Nanobody design against endoribonuclease YoeB

Target, YoeB from Actinomycetes: MARGNHGVGSRSHPLPTARSRPTPGPWDENAWDDYLWWQAQDRKVLRRINTLLTDIQRNGNDGIGKPEALKHDFAGYWSRRITDEHRLVYKIHANEIRVAACRYHYG

Starting nanobody, numbered sequentially: QVQLQESGGGLVQPGGSLRLSCAASGSIFSNGAVGWYRQVPGKERELVATITSSGRTFFADSARGRFTISRGNAKNTVYLQMNNLKPEDTAVYYCWSGNRRYWLEYTWGQGTQVTVSS

Co-folded model of the target and the binder:
Amino acid sequence: MARGNHGVGSRSHPLPTARSRPTPGPWDENAWDDYLWWQAQDRKVLRRINTLLTDIQRNGNDGIGKPEALKHDFAGYWSRRITDEHRLVYKIHANEIRVAACRYHYG
Amino acid sequence: QVQLQESGGGLVQPGGSLRLSCAASGSIFSNGAVGWYRQVPGKERELVATITSSGRTFFADSARGRFTISRGNAKNTVYLQMNNLKPEDTAVYYCWSGNRRYWLEYTWGQGTQVTVSS
Repeated sequence: MARGNHGVGSRSHPLPTARSRPTPGPWDENAWDDYLWWQAQDRKVLRRINTLLTDIQRNGNDGIGKPEALKHDFAGYWSRRITDEHRLVYKIHANEIRVAACRYHYG
Repeated sequence: QVQLQESGGGLVQPGGSLRLSCAASGSIFSNGAVGWYRQVPGKERELVATITSSGRTFFADSARGRFTISRGNAKNTVYLQMNNLKPEDTAVYYCWSGNRRYWLEYTWGQGTQVTVSS
């Protein structure tokens, strides 16, 4: 019965509380082609991208892969690190995860 | 839910050819990709080839130069032409579909066995 840090404790087996998880949304056409290219070329990178997408679904912009809000022409977008060379660039908009890039990185 | 059905597998001698077909029960080809994976017992499924709704193709290194992939949108069918088959191509081949809009909704067929041996 202990109250947690801010309210009445959840019952056993709780679902995520009031916040809904964002759902899959569209990929940019070039980003989709790069995802399919990774699927053909590098299984480890593809798995990392999928892991990051699952994490975004669960945690929004506060998860693994050093989330970073992008600026200037990409305001509203976020990045996650795939590798030293590659970034996953996405936006959560209207409760959808919209993917803008999954190859290379922006400056 | 869209269903995928593979056909065309079988037994073939090394150097031979087979053509696999994947028929879809719905309109999954308009906004995504369709392709083929294969699986050898005890190993993970691996990509063989993919074709997008715009007709772009991607091949794993093991397939490049020997396999071709094509799509007949009017029939909701994708074909994998496999030439110069080798014993290491022996596997269960699965048709796979992904949707650019709903990318977590992957669809798999039931698989078709390809066996390359003398």

All structures and outcomes here are model predictions, untested by experiment.

1. Per the model, Trp103→Ile with Leu104→Gly probably lowers affinity. In CDR3, Ile103 still meets target Pro24, Trp27 and Leu53 but loses tryptophan's hydrogen bond to the target Gly25 backbone. Gly104 gives up leucine's contact with Pro24. Either loss may matter, and the starting nanobody remains the parent sequence.

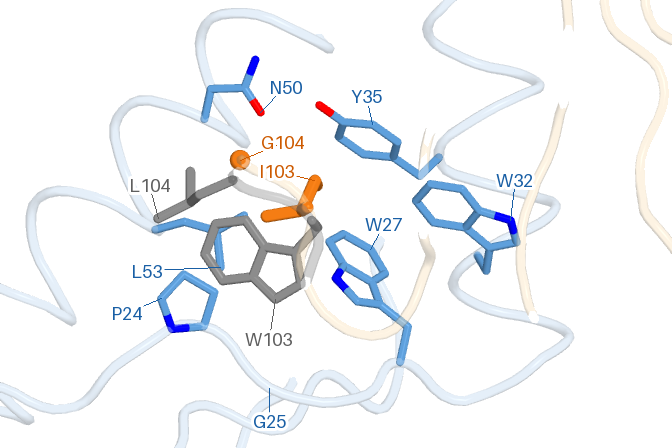
Trp103→Ile and Leu104→Gly near target Pro24, Gly25 and Trp27, with old side chains gray, new ones orange and target residues blue. In every panel, a dashed line is a polar contact in that particular model; the discussion ignores those that don't recur across predictions.

2. Change: Arg100→Ser in CDR3. Predicted hold on the target: about the same. Serine keeps contact with target Trp27 and Trp32 and a backbone hydrogen bond to Trp27, but no longer reaches Glu29. The long arginine side chain appears dispensable, though the parent sequence stays.

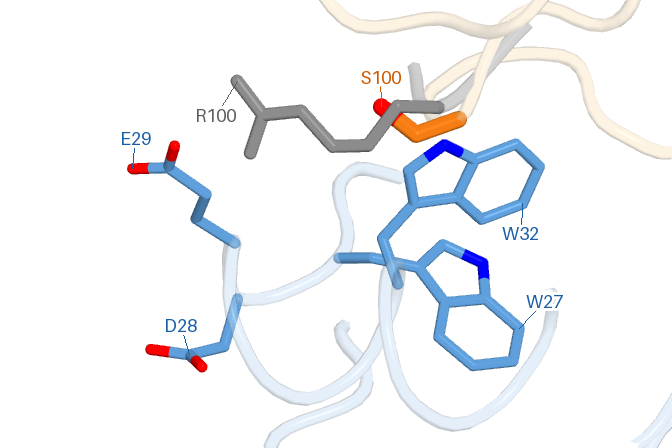
Arg100→Ser beside target Trp27, Glu29 and Trp32.

3. Applied to this binder, Gly98→Leu with Asn99→Met is predicted to benefit binding. Both CDR3 positions previously only grazed target Trp32. Leu98 now rests against it, while Met99 stays peripheral. Covering the indole with a hydrophobic side chain plausibly explains the gain, although neither replacement is tested alone. Both enter the parent sequence.

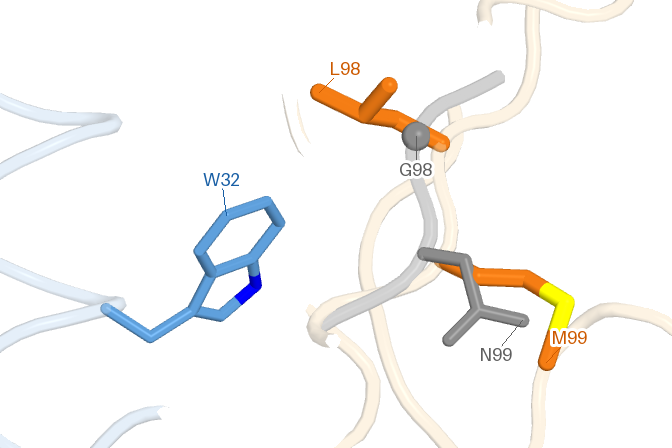
Gly98→Leu and Asn99→Met beside target Trp32.

4. Per the model, Gly32→Tyr with Phe58→Ile probably lowers affinity sharply. In CDR1, Gly32 skims target Trp32, whereas tyrosine finds no lasting partner. In CDR2, Ile58 keeps target Leu36 but loses Trp37, suggesting that a ring spans this helical patch better. Neither replacement is kept.

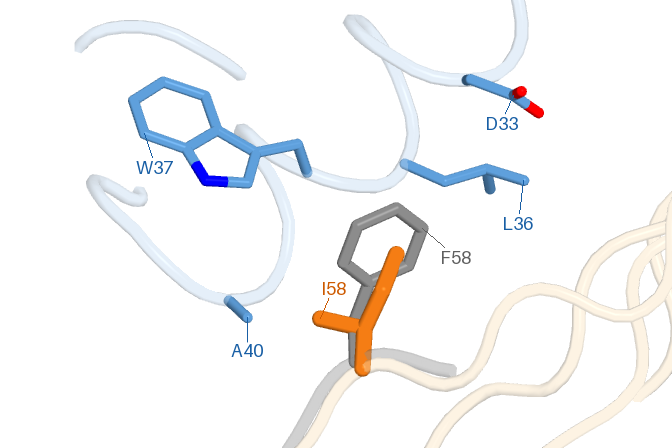
Phe58→Ile near target Leu36 and Trp37.

5. Change: Ala33→Thr and Tyr106→Trp. Predicted hold: much looser. In the parent sequence, CDR1 Ala33 sits against target Leu36 and CDR3 Tyr106 hydrogen-bonds to target Gln39. The model cannot place this design reliably, so crowding and loss of the tyrosine hydroxyl are only possible explanations. The design is dropped.

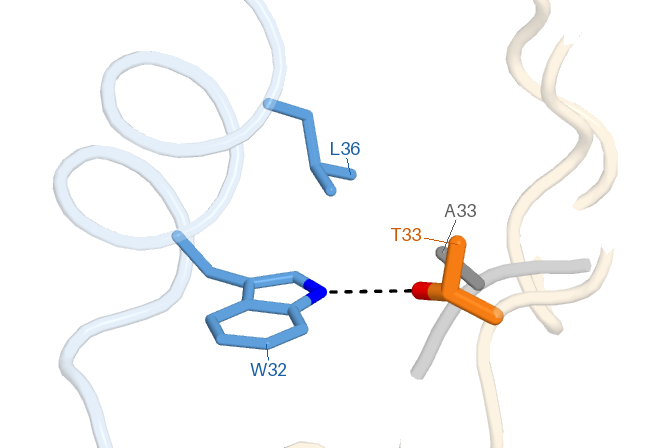
Ala33→Thr near target Trp32 and Leu36.

6. Together, Arg101→Leu and Tyr106→Lys are predicted to be strongly detrimental to binding. Leu101 in CDR3 still touches target Gly25 but cannot form arginine's salt bridge to target Glu96. Lys106 keeps a hydrogen bond to target Gln39, while binder Thr50 loses its own. The lost polar contacts or the missing ring could be responsible, and the parent sequence stands.

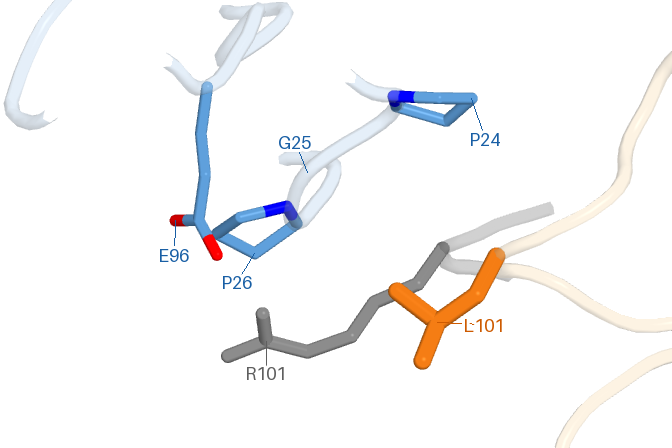
Arg101→Leu near target Gly25 and Glu96.

7. Per the model, Gly32→Ala with Ser54→Gly probably leaves affinity about unchanged. Binder Gly32 only brushes target Trp32, as CDR2 Ser54 does target Glu29 and Asp33, and neither new residue makes a steady contact. Little seems to be at stake here in this parent sequence, which is retained.

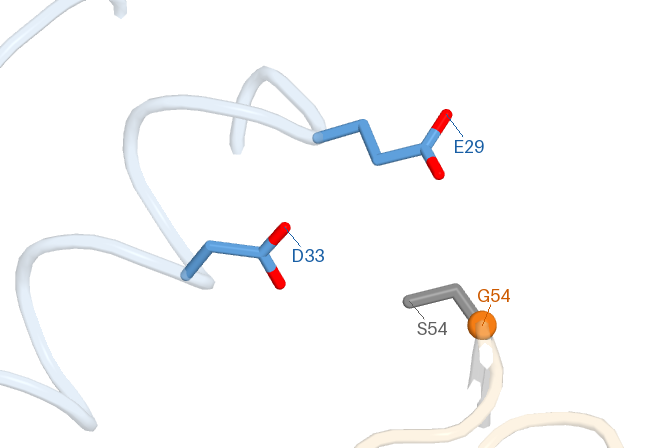
Ser54→Gly near target Glu29 and Asp33.

8. Change: Leu98→Met and Arg101→Leu. Modelled hold: looser. Met98 preserves the contact with target Trp32. Leu101 lies against target Gly25 and Pro26, again without the salt bridge to Glu96. Both designs carrying Leu101 fall behind, which hints that the charge helps, but neither isolates it. The replacements are discarded.

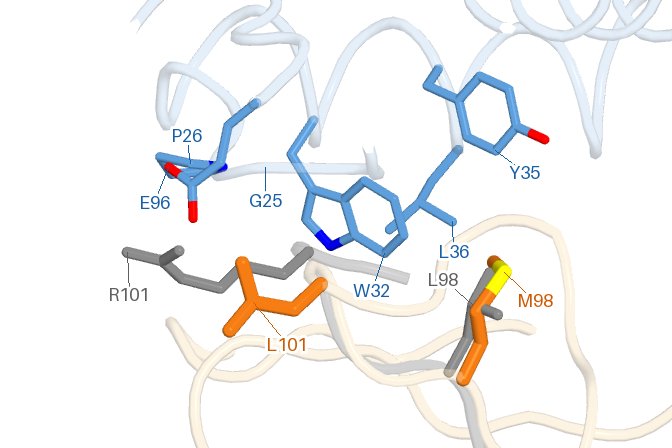
Leu98→Met and Arg101→Leu with target Gly25, Pro26, Trp32 and Glu96.

9. Applied to this binder, Arg56→Trp with Leu98→Tyr is predicted to harm binding severely. The first removes the CDR2 charge that pairs with target Asp33, and the second puts a bulky ring where leucine meets target Trp32. No dependable binding geometry emerges, leaving the new contacts unknown. The parent sequence is unchanged.

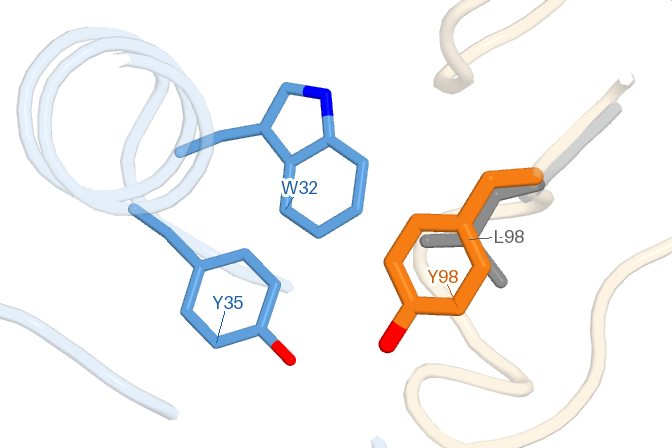
Leu98→Tyr near target Trp32 and Tyr35.

10. Per the model, Thr52→Ser probably boosts affinity. Removing a methyl group in CDR2 turns packing against target Leu36 into a faint touch on Asp33 and Leu36. Elsewhere, binder Phe58 gains contact with target Asp33, and binder Arg100 forms a salt bridge with target Glu29. The smaller residue may let its neighbours settle against the helix. Ser52 joins the parent sequence.

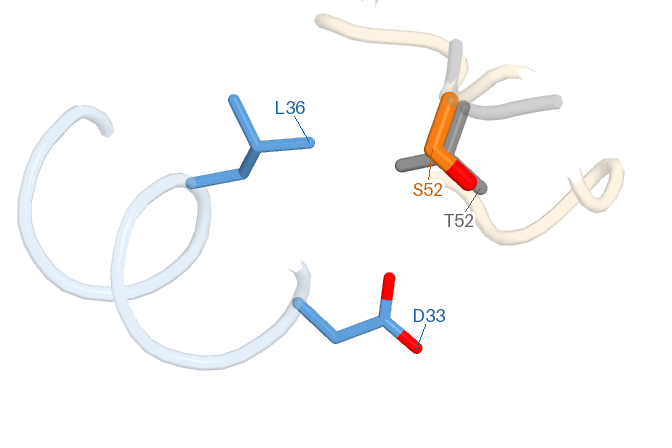
Thr52→Ser beside target Asp33 and Leu36.

11. Change: Trp96→Tyr and Arg100→Ser. Predicted hold: tighter. At the base of CDR3, tryptophan's packing against target Gln39 gives way to a hydrogen bond from Tyr96, and framework Tyr37 also gains one to Gln39. Ser100 stays against target Trp27 and Trp32 but loses the hydrogen bonds to Trp27 and the salt bridge to Glu29. Since Ser100 alone is neutral in design 2, Tyr96 is the likelier contributor, although the background differs. Both are carried forward.

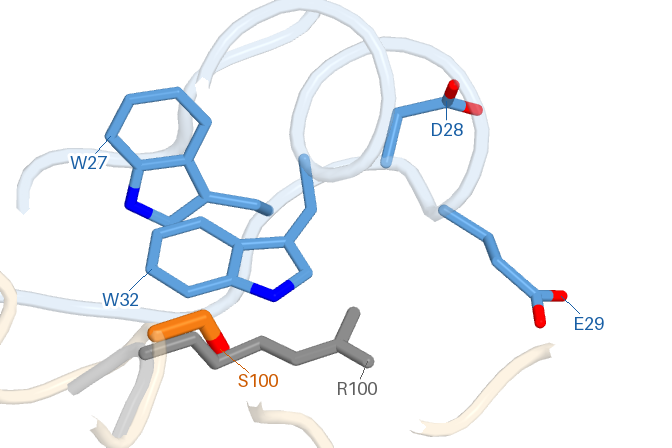
Arg100→Ser with target Trp27, Glu29 and Trp32.

12. In combination, Leu98→Phe and Trp103→Tyr are predicted to be detrimental to binding. Phe98 reaches target Leu36 as well as Trp32, while Tyr103 keeps target Pro24 but loses Gln57. The nanobody shifts, its Ser100 leaving target Trp27 and Trp32 and its Ser54 losing a hydrogen bond to target Asp33. New contacts from binder Arg101 and Tyr102 apparently do not compensate, and the design is set aside.

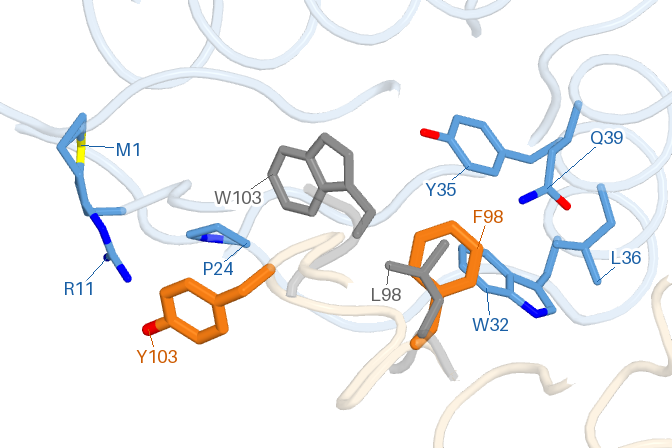
Leu98→Phe and Trp103→Tyr near target Pro24, Trp32 and Leu36, with the old binder laid onto the new pose.

13. Per the model, Tyr96→Phe with Leu98→Asp probably lowers affinity greatly. The complex is too uncertain to read contacts from. Phenylalanine lacks the hydroxyl for bonding to target Gln39, and aspartate would place a charge against target Trp32, so either could be costly. Neither is adopted.

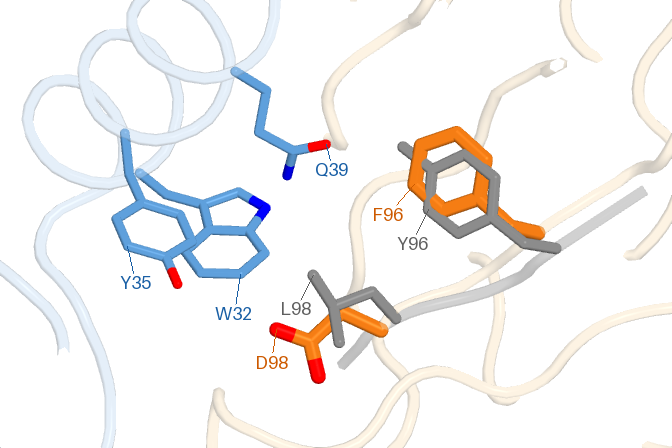
Tyr96→Phe and Leu98→Asp near target Trp32, Tyr35 and Gln39.

14. Change: Ser52→Ile and Phe58→Trp. Computed hold: looser. Trp58 covers target Asp33, Leu36 and Trp37, as phenylalanine does. Ile52 loses the hydrogen bond that Ser52 now makes to target Asp33, and binder Ser54 loses its bond there too. This fits a preference for a small polar residue at 52, though the larger ring at 58 may contribute. The parent sequence stays.

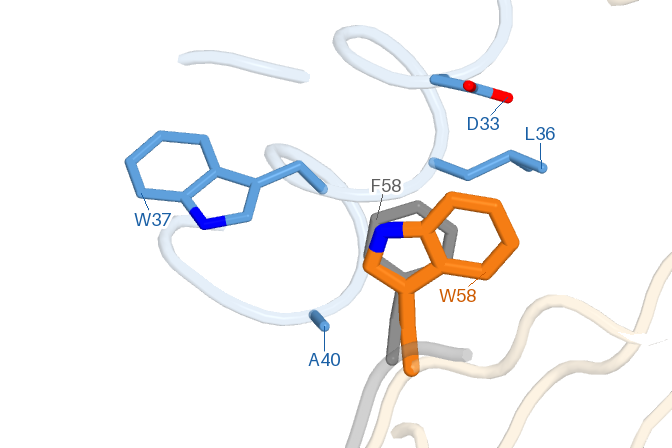
Phe58→Trp beside target Asp33, Leu36 and Trp37.

15. Applied to this binder, Ser54→Gln with Ser100→Arg is predicted to weaken binding. Gln54 keeps serine's contact with target Glu29 and its hydrogen bond to Asp33. Arg100 regains a backbone hydrogen bond to target Trp27 and the salt bridge to Glu29. The contacts do not explain the decline, and neither replacement is kept.

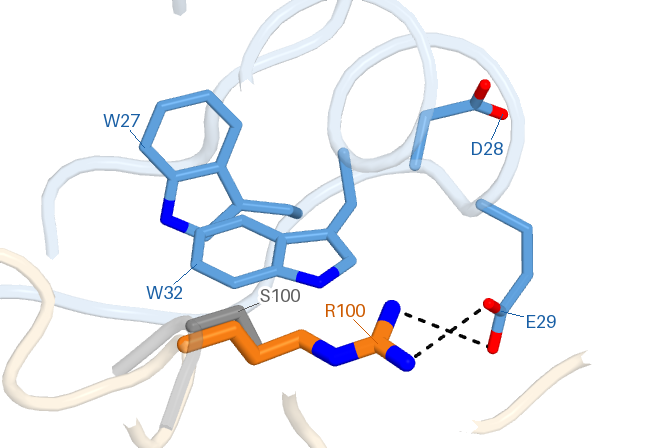
Ser100→Arg near target Trp27, Glu29 and Trp32.

16. Per the model, Tyr96→Arg probably causes a large drop in affinity. Tyrosine hydrogen-bonds to target Gln39, whereas the arginine design cannot be positioned with confidence. Arginine can also donate hydrogen bonds, but the site seems to prefer a neutral aromatic residue to a flexible, charged one. Tyr96 remains.

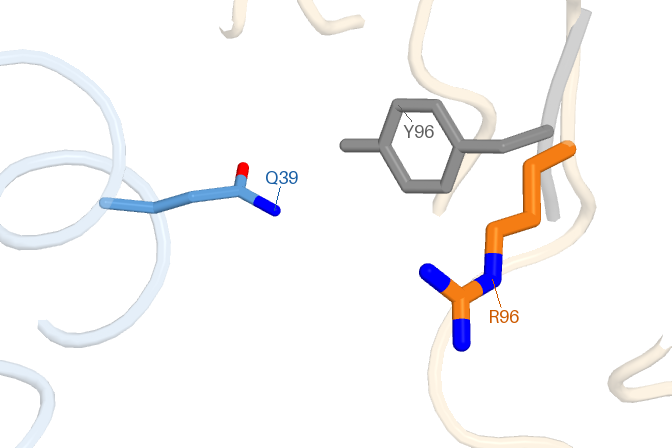
Tyr96→Arg near target Gln39, with the variant laid onto the earlier design's pose.

17. Change: Phe58→Asp and Leu98→Phe. Expected hold: far looser. The model finds no convincing arrangement of the complex. Asp58 removes the ring covering target Leu36 and Trp37 and might repel target Asp33. Phe98 replaces the leucine against target Trp32, as in design 12, and may share the cost. The parent sequence is retained.

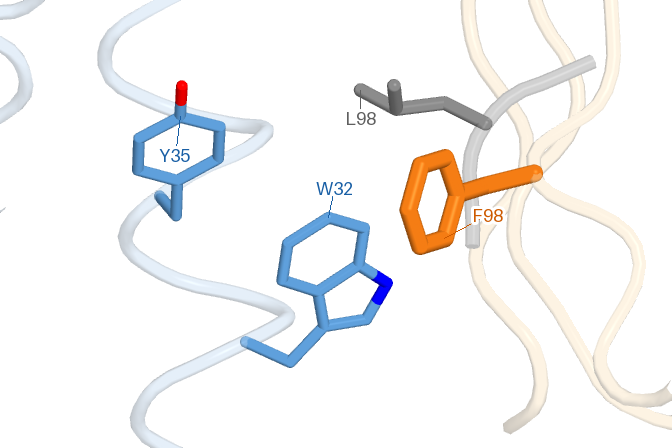
Leu98→Phe near target Trp32 and Tyr35, with the variant laid onto the earlier design's pose.

The best overall is design 11, carrying Thr52→Ser, Trp96→Tyr, Gly98→Leu, Asn99→Met and Arg100→Ser. It is predicted to bind far better than the starting nanobody, with a confidently modelled interface.

Final sequence: QVQLQESGGGLVQPGGSLRLSCAASGSIFSNGAVGWYRQVPGKERELVATISSSGRTFFADSARGRFTISRGNAKNTVYLQMNNLKPEDTAVYYCYSLMSRYWLEYTWGQGTQVTVSS

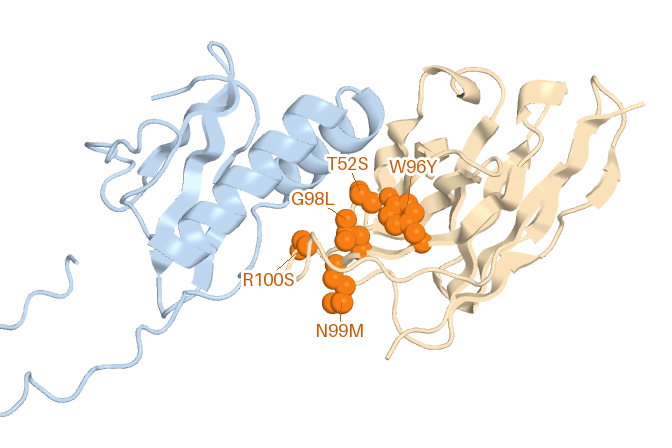
The final complex, with the target pale blue, the binder pale orange and side chains that differ from the start as orange spheres.

The predictions favor a binder that matches both the polar and the hydrophobic side chains of the target helix around Trp32 to Gln39. Target Gln39 takes hydrogen bonds from the hydroxyl-bearing binder residues Tyr37, Thr50, Tyr96 and Tyr106. Target Asp33 suits small polar residues at 52 and 54 and a positive charge at 56, while framework Glu44 pairs with target Arg43.

For hydrophobic contact, the model favors leucine at 98 against target Trp32, alanine at 33 against target Leu36, and phenylalanine at 58 across target Leu36 and Trp37. Tryptophan at 103 reaches target Pro24 and Gln57, and serine suffices at 100.

The clearest things to avoid are arginine at 96 and extra bulk at 52. Evidence from paired replacements also argues, less firmly, against rings or charge at 98, non-aromatic residues at 58, smaller residues at 103, and giving up Arg56, Arg101 or Tyr106.